Side-chain changes in a minibinder against a bacterial DUF3768 domain-containing protein

The surface that the binder covered on this bacterial DUF3768 domain-containing protein had two neighbouring parts. One was a helical face, where leucine, proline and valine side chains lay beside acidic residues. The other ran from the end of another helix through a glycine-rich loop and into a strand with its backbone available for hydrogen bonding. The structures and outcomes described here all came from computation, so they are plausible predictions that have not been checked by experiment.

Target sequence: MESQSDDACLQSTQDRKLRIRELNDALRKGRGQGQLFVTPGVIDLANGALPDIVVMVSEFDEFTEENDPHGEHDFGAFTYRGEKLFWKIDYYDRSLQAGSDDPADDAVTMRVLTIMLAREY

Starting binder, 65 residues: MKNIEHYFEEKKDFLFLFSEIGLLAVFNLDSDSVFFAVQDKELKEIAKKAFKEKMGEDTEIKFIQ

Predicted structure:
């Protein structure tokens, strides 16, 4: 059977992926580090009910292998008032000028949660 | 912008801080954490001050930068 070396490698990879997922879930639920951006299209669609949309994103749990193949919980689609919306989390460096060097390390990463209309994607 | 009118709206476990320019920040009542919806440093400081006044100085609020 495979050695401890193979198990440790798989565990390390799973630990890193779980850390990224945890950081993404934390931001989406309003507990983590990051910033929120809501597109003008969503602001218009909400028509003063933007809190409803943010709550829907915080409660999103419909991840599948098809829509979340890497298990990071960094994207989701949902419907509000008959319109299809997306939310997504992007990983930047802390200056917001380039992508993060290590998305599992929030000391060097700025996460940005964006809520948008599907047609704005 | 030194003096922006703002107001709070609570829904579920969140407290939303709105202004005339839009959403400034969201506070999670379960975790006592605030995350910002603006990048401007002056607007962030306005939001921090508003939450401290709203929640009281004795409440430890985690401002997520």
């Amino acid at each position: 059977m495979e050695s401890q070396s193979d198990d440790a490698c798989l565990q390390s990879t799973q630990d890193r992926k779980l850390r990224i997922r945890e950081l993404n879930d934390a931001l989406r639920k309003g507990r983590g580090q990051g910033q929120l951006f809501v597109t003008p299209g969503v602001i218009d669609l909400a028509n003063g009910a933007l809190p409803d949309i943010v709550v829907m994103v915080s409660e999103f749990d419909e991840f599948t292998e098809e829509n979340d193949p890497h298990g990071e919980h960094d994207f989701g689609a949902f419907t509000y008032r008959g319109e299809k919306l997306f939310w997504k989390i992007d990983y930047y460096d802390r200056s917001l000028q380039a992508g993060s060097d290590d998305p599992a390390d929030d000391a060097v990463t700025m996460r940005v949660l964006t809520i948008m209309l599907a047609r704005e994607y | 912008m030194k003096n922006i009118e703002h107001y709070f709206e609570e829904k579920k476990d969140f407290l939303f801080l709105f202004s005339e320019i839009g959403l400034l920040a969201v506070f999670n009542l379960d975790s006592d954490s605030v995350f910002f919806a603006v990048q401007d440093k002056e607007l962030k400081e306005i939001a921090k001050k508003a939450f401290k006044e709203k929640m009281g100085e004795d409440t430890e609020i985690k401002f997520i930068q």

In the starting model, the binder's first two strands and nearby loops lay against target residues L50, P51, D52, V54, V55 and S58. Binder N28 hydrogen-bonded to the backbone of target K29, and binder D30 formed a salt bridge with target R31. On the binder's fourth strand, F36 made a backbone-to-backbone hydrogen bond with target L36. Each design below was made from the current lead and compared with it, beginning with this starting sequence.

1. The first design changed L to V at position 23, a binder loop residue that rested against target L50. With this change, the binder was predicted to hold the target far less firmly. The model could not place the variant reliably, so there were no new contacts to interpret. Valine is still hydrophobic, but it is shorter and branches next to the backbone, and it may have lacked the shape needed to meet L50. The starting sequence remained the current lead.

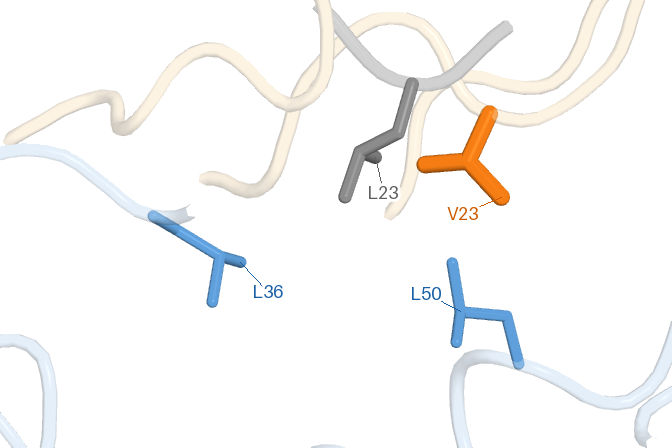
L to V at binder position 23, with the old side chain in gray, the new one in orange, and target L36 and L50 in blue. The close-ups each come from a single predicted structure, whose polar contacts are dashed; the description keeps to bonds found in a majority of the models.

2. On the binder's second strand, F16 lay against target P51 and V54. Changing F to W at position 16 was a large predicted loss for binding. No dependable arrangement of the complex emerged. Tryptophan keeps the aromatic character but adds a fused ring and a polar NH, which may have been more than the space against the helix could accept.

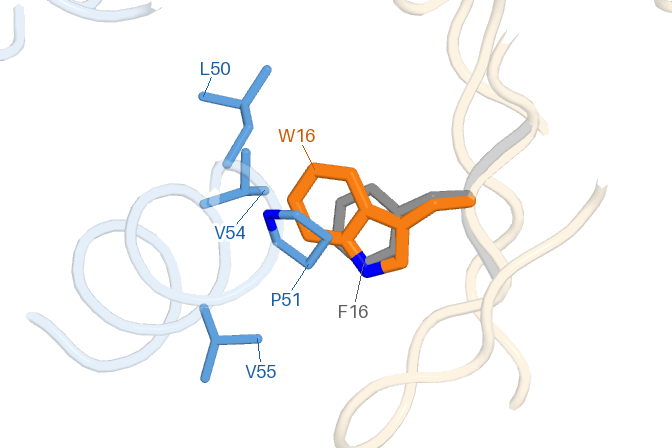
F to W at position 16, superimposed on the earlier design's pose, with target L50, P51, V54 and V55.

3. This design changed F to I at position 16, putting a branched aliphatic side chain where the ring had met target P51 and V54. As a variant of the current lead, it was modelled as a much weaker binder. Its position on the target was uncertain. Hydrophobicity alone was apparently insufficient, perhaps because a flat aromatic face can lie against a proline ring in a way that isoleucine cannot.

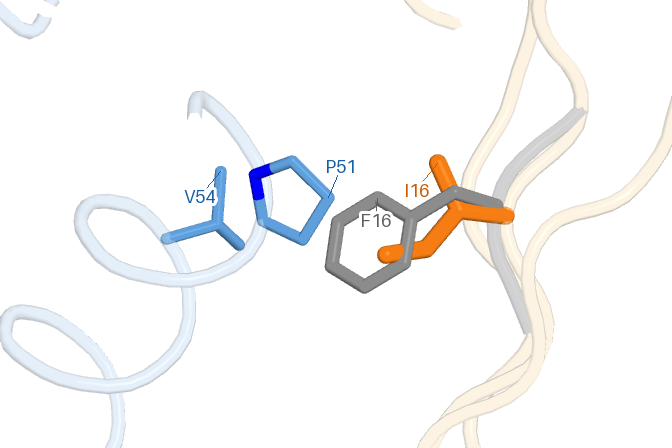
F to I at position 16, overlaid on the earlier design's pose, beside target P51 and V54.

4. Next came F to V at position 16, a smaller replacement for the same ring against target P51 and V54. In the prediction, this made the binder bind the target far worse. The model gave no trustworthy contacts for the valine. It probably shared isoleucine's lack of a flat face while offering even less surface to the helix.

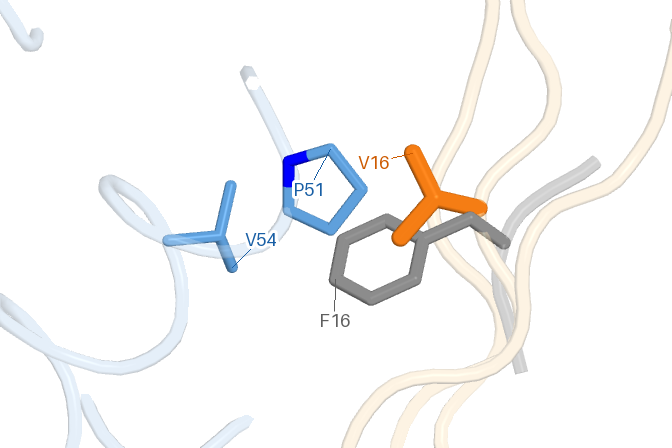
F to V at position 16, shown with target P51 and V54.

5. K11, on the binder's first strand, lay along target P51, D52 and V55 and formed a salt bridge with D52. In the variant with K to V at position 11, the computed interaction with the target was greatly weakened. The binding geometry was left unresolved. Lysine seemed to do two jobs here, covering nonpolar surface with its methylene groups and meeting the acid with its charged tip. Valine has neither that length nor that charge.

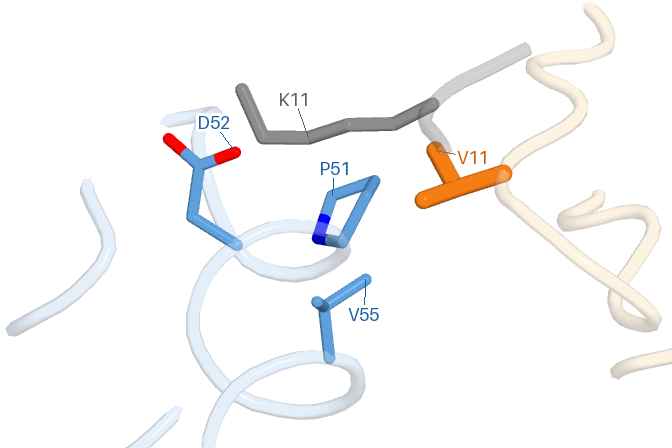
K to V at position 11, with target P51, D52 and V55.

6. The change of S to N at position 31 involved a binder loop residue that touched target R31. Predicted binding went down. The variant had no well-defined placement, so the contacts could not explain the drop. One possibility is that the larger amide fitted less easily than serine where the binder's loop met the target's.

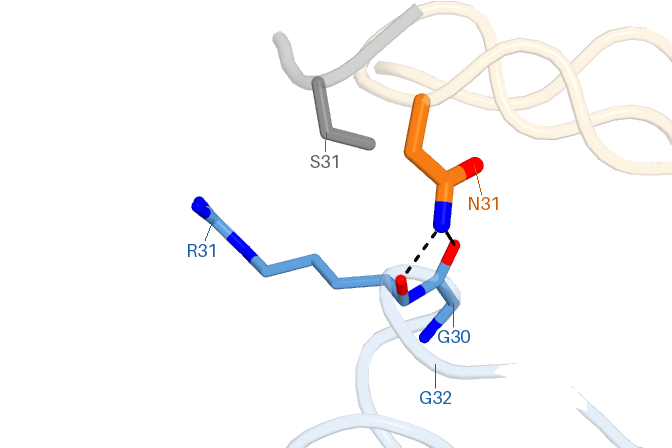
S to N at binder position 31, near target G30, R31 and G32.

7. F18, further along the binder's second strand, covered target L50 and P51. With F to L at position 18, the binder was expected to hold the target much less firmly. The model did not settle on a reliable complex. Leucine would ordinarily suit such nonpolar neighbours, so the result suggested that the reach or flat shape of the phenyl ring mattered.

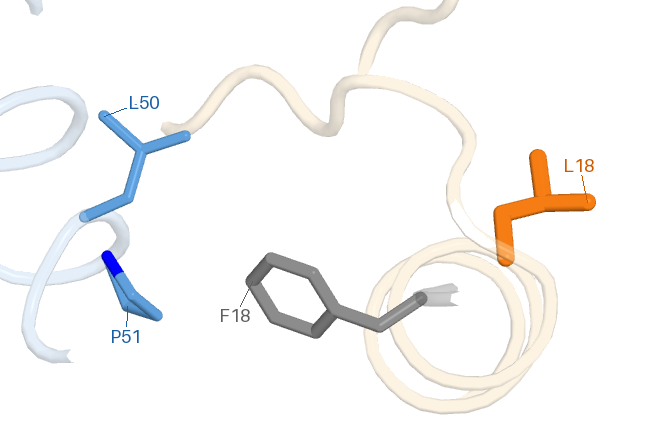
F to L at position 18, placed on the earlier design's pose, with target L50 and P51.

8. This design changed L to R at position 23, replacing the binder loop leucine that touched target L50. The change was a large loss for modelled binding. No contacts could be assigned with confidence. A long, charged side chain is a poor partner for a leucine, and together with the valine result this suggested that the site needed both nonpolar character and a suitable shape.

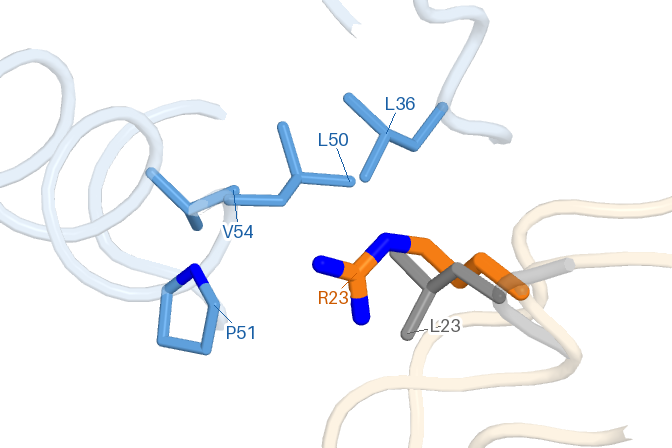
L to R at position 23, superimposed on the earlier design's pose, with target L36, L50, P51 and V54.

9. Changing K to N at position 11 put a short, neutral amide in place of the lysine that lay over target P51 and V55 and paired with D52. Relative to the current lead, this was predicted to be a far weaker binder. Where it sat on the target remained unclear. A polar replacement had thus fared poorly, as the nonpolar one had, consistent with a need for lysine's length, its charge or both.

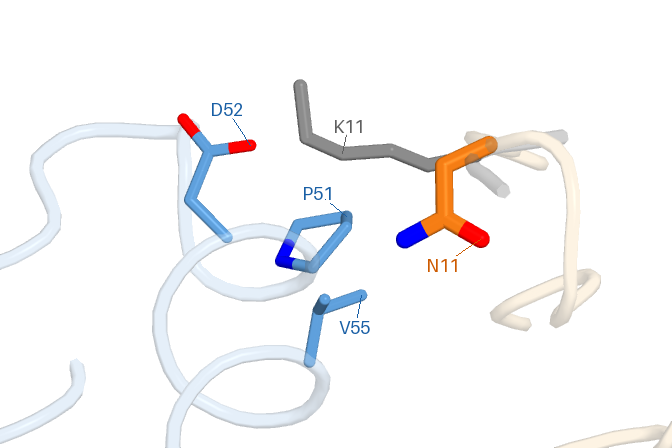
K to N at position 11, alongside target P51, D52 and V55.

10. The change of F to Y at position 18 added a hydroxyl to the binder ring that contacted target L50 and P51. By the model's estimate, it made the binder bind the target worse, though less severely than leucine had. Again there was no secure picture of the complex. Keeping the ring may have preserved part of the fit, while the hydroxyl may have been awkward to accommodate beside nonpolar residues.

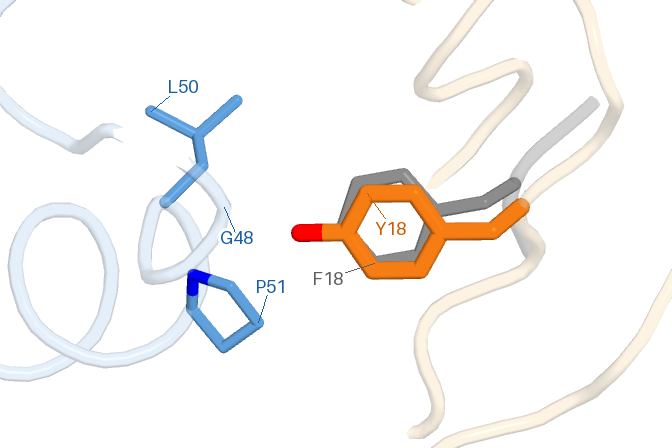
F to Y at position 18, with target G48, L50 and P51.

11. Changing F to A at position 16 cut the side chain that met target P51 and V54 back to a methyl group. In this variant, the predicted interaction was severely weakened. The binder could not be positioned with any certainty. Alanine presumably left that patch of helix uncovered, and since larger and smaller replacements had all lost ground, phenylalanine appeared to be a close match. The current lead was still the starting sequence.

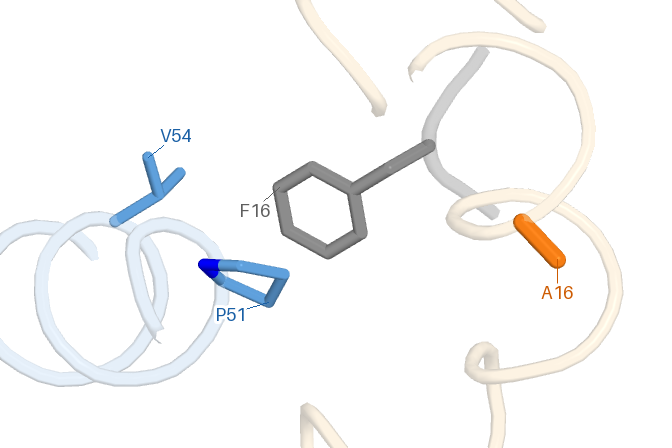
F to A at position 16, overlaid on the earlier design's pose, with target P51 and V54.

12. Near the binder's C terminus, loop residue I64 rested on target G32 and Q33, and this design changed I to F at position 64. Computed binding went up. The phenylalanine kept those neighbours and also reached target R31. Elsewhere, binder S33 gained a hydrogen bond to the backbone of target G30, while binder F18 lost touch with target L50. Glycine leaves the backbone exposed, and a broad ring may have covered this loop better than isoleucine did. The design became the current lead.

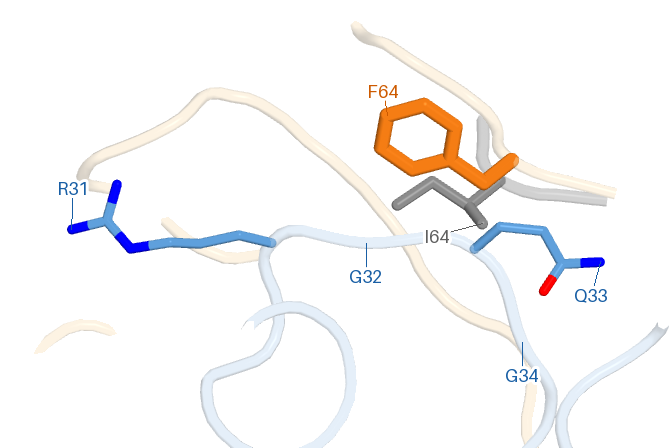
I to F at position 64, with target R31, G32, Q33 and G34.

13. With F64 carried forward, the next change was E to D at position 9, on the binder's first strand, where the glutamate leaned on target P51. With aspartate there, the binder was predicted to hold the target far less firmly. The model offered no reliable view of the new contacts. Because the charge was retained, the likely causes were the shorter reach toward P51 or aspartate's poor tendency to form strands. The change was not kept.

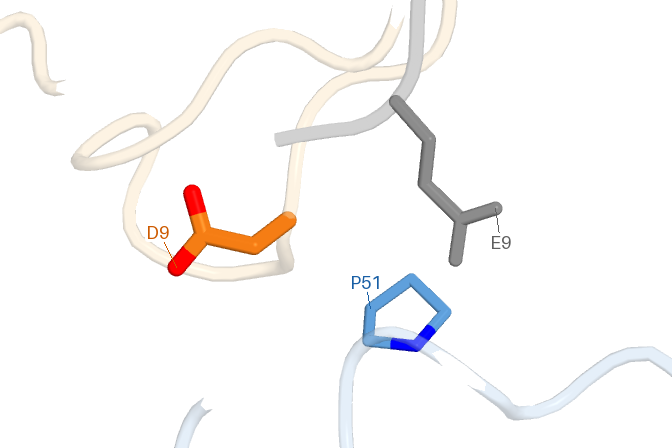
E to D at position 9, placed on the earlier design's pose, beside target P51.

14. F27, on the binder's third strand, had no persistent contact with the target. Changing F to L at position 27 was a predicted gain for binding. The leucine made no lasting contact either, but binder F18 returned to target L50, and the hydrogen bond from binder S33 to target G30 disappeared. These contacts did not clearly explain the gain, which may have come indirectly through the binder's own packing. This design, carrying L27 and F64, became the current lead.

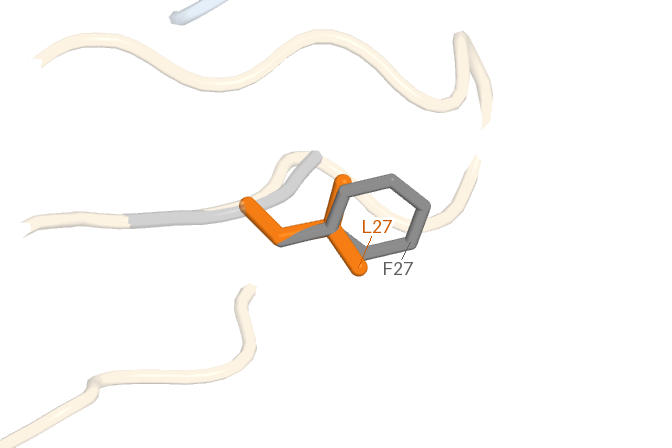
F to L at binder position 27, with no target residue near enough to be drawn.

15. This design changed E to T at position 9, replacing the glutamate against target P51 with a short, neutral side chain. In this variant, the modelled interaction was weakened. Threonine only grazed P51, although binder F35 picked up a contact with target L27. Threonine generally suits strands, so the feature it shared with aspartate, a shorter reach, was the simplest explanation for both losses. The current lead kept E9.

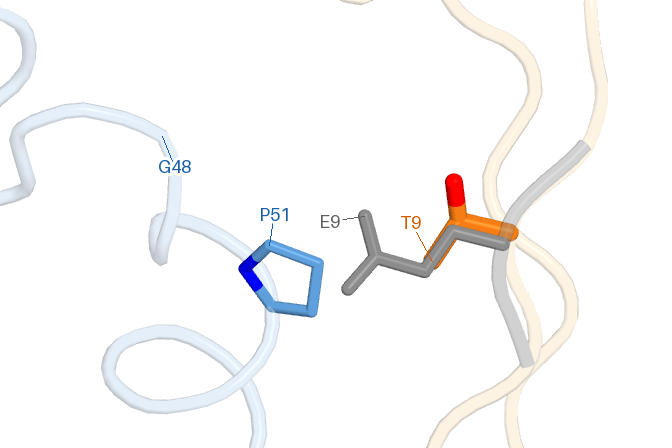
E to T at position 9, shown with target G48 and P51.

16. On the binder's fourth strand, F35 sat against target G30 and L36, and the change here was F to M at position 35. Predicted binding went up sharply. Methionine kept the contact with target L36, gave up G30, and reached target L27 and Q35. Binder S33 also came against target R31, while binder F18 again parted from target L50. A flexible, unbranched side chain could probably follow the surface between the target's two leucines better than a rigid ring. M35 joined L27 and F64 in the current lead.

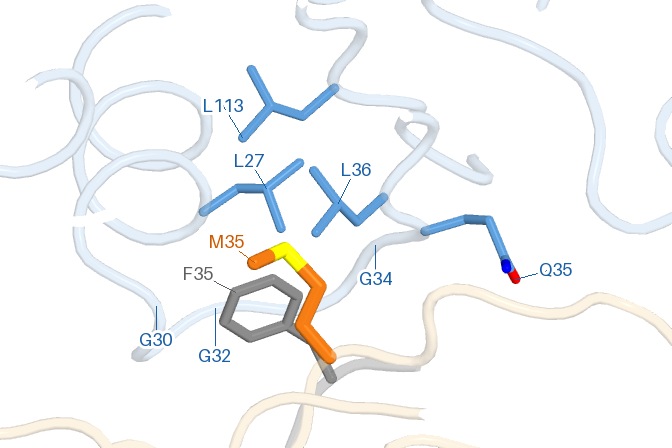
F to M at binder position 35, among target L27, G30, G32, G34, Q35, L36 and L113.

17. In that lead, binder loop residue Q39 lay against target L96, and this design changed Q to K at position 39. The variant was computed to be a much weaker binder. Lysine left L96 and only brushed target Q35, and binder A37 lost its contact with target L36. Binder K11 gained packing against target D52 and binder D30 gained a salt bridge with target R31, but these evidently did not compensate. A positive charge may have been unwelcome beside L96, disturbing the loop next to the paired strands. Q39 was retained.

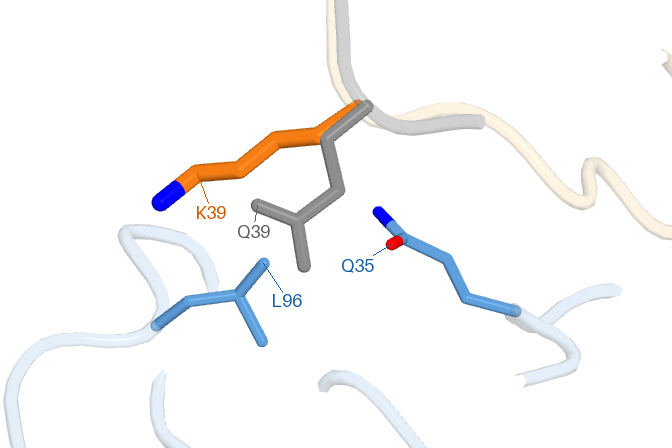
Q to K at position 39, with target Q35 and L96.

The best design overall was design 16, which combined F to L at position 27, F to M at position 35 and I to F at position 64. It was predicted to bind far better than the starting sequence, and its interface was modelled with confidence.

Final binder sequence: MKNIEHYFEEKKDFLFLFSEIGLLAVLNLDSDSVMFAVQDKELKEIAKKAFKEKMGEDTEIKFFQ

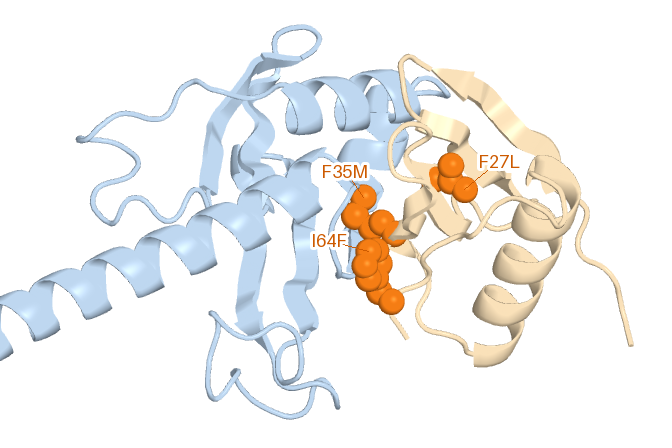
The whole final complex, with the target in pale blue, the binder in pale orange and the side chains that differ from the start as orange spheres.

Against the target's helical face, the predictions favored closely fitted nonpolar side chains: phenylalanine at binder position 16 over target P51 and V54, phenylalanine at 18 beside P51, and leucine at 23 against L50. Next to these they favored long side chains, with glutamate at binder position 9 reaching target P51 and lysine at 11 pairing with target D52. Binder K12 and F14 also covered this helix in the final model, with K12 forming a salt bridge to target E59, though neither was varied.

Along the target's loop and strand, the predictions favored flexible methionine at binder position 35 against target L27, Q35 and L36, and an aromatic ring at 64 over target G32 and Q33. They also preferred a small serine at binder position 31, neutral glutamine at 39 and, away from direct contact, leucine at 27. Hydrogen bonds from binder N28 to the backbone of target K29, and from the backbone of binder F36 and V38 to target L36 and Q35 respectively, supported this side of the modelled interface. The changes to avoid, on these predictions, were shortening binder residues 9, 11 or 23, replacing the phenyl rings at 16 or 18 even with the related aromatics tried, enlarging 31 to asparagine, and placing a positive charge at 23 or 39.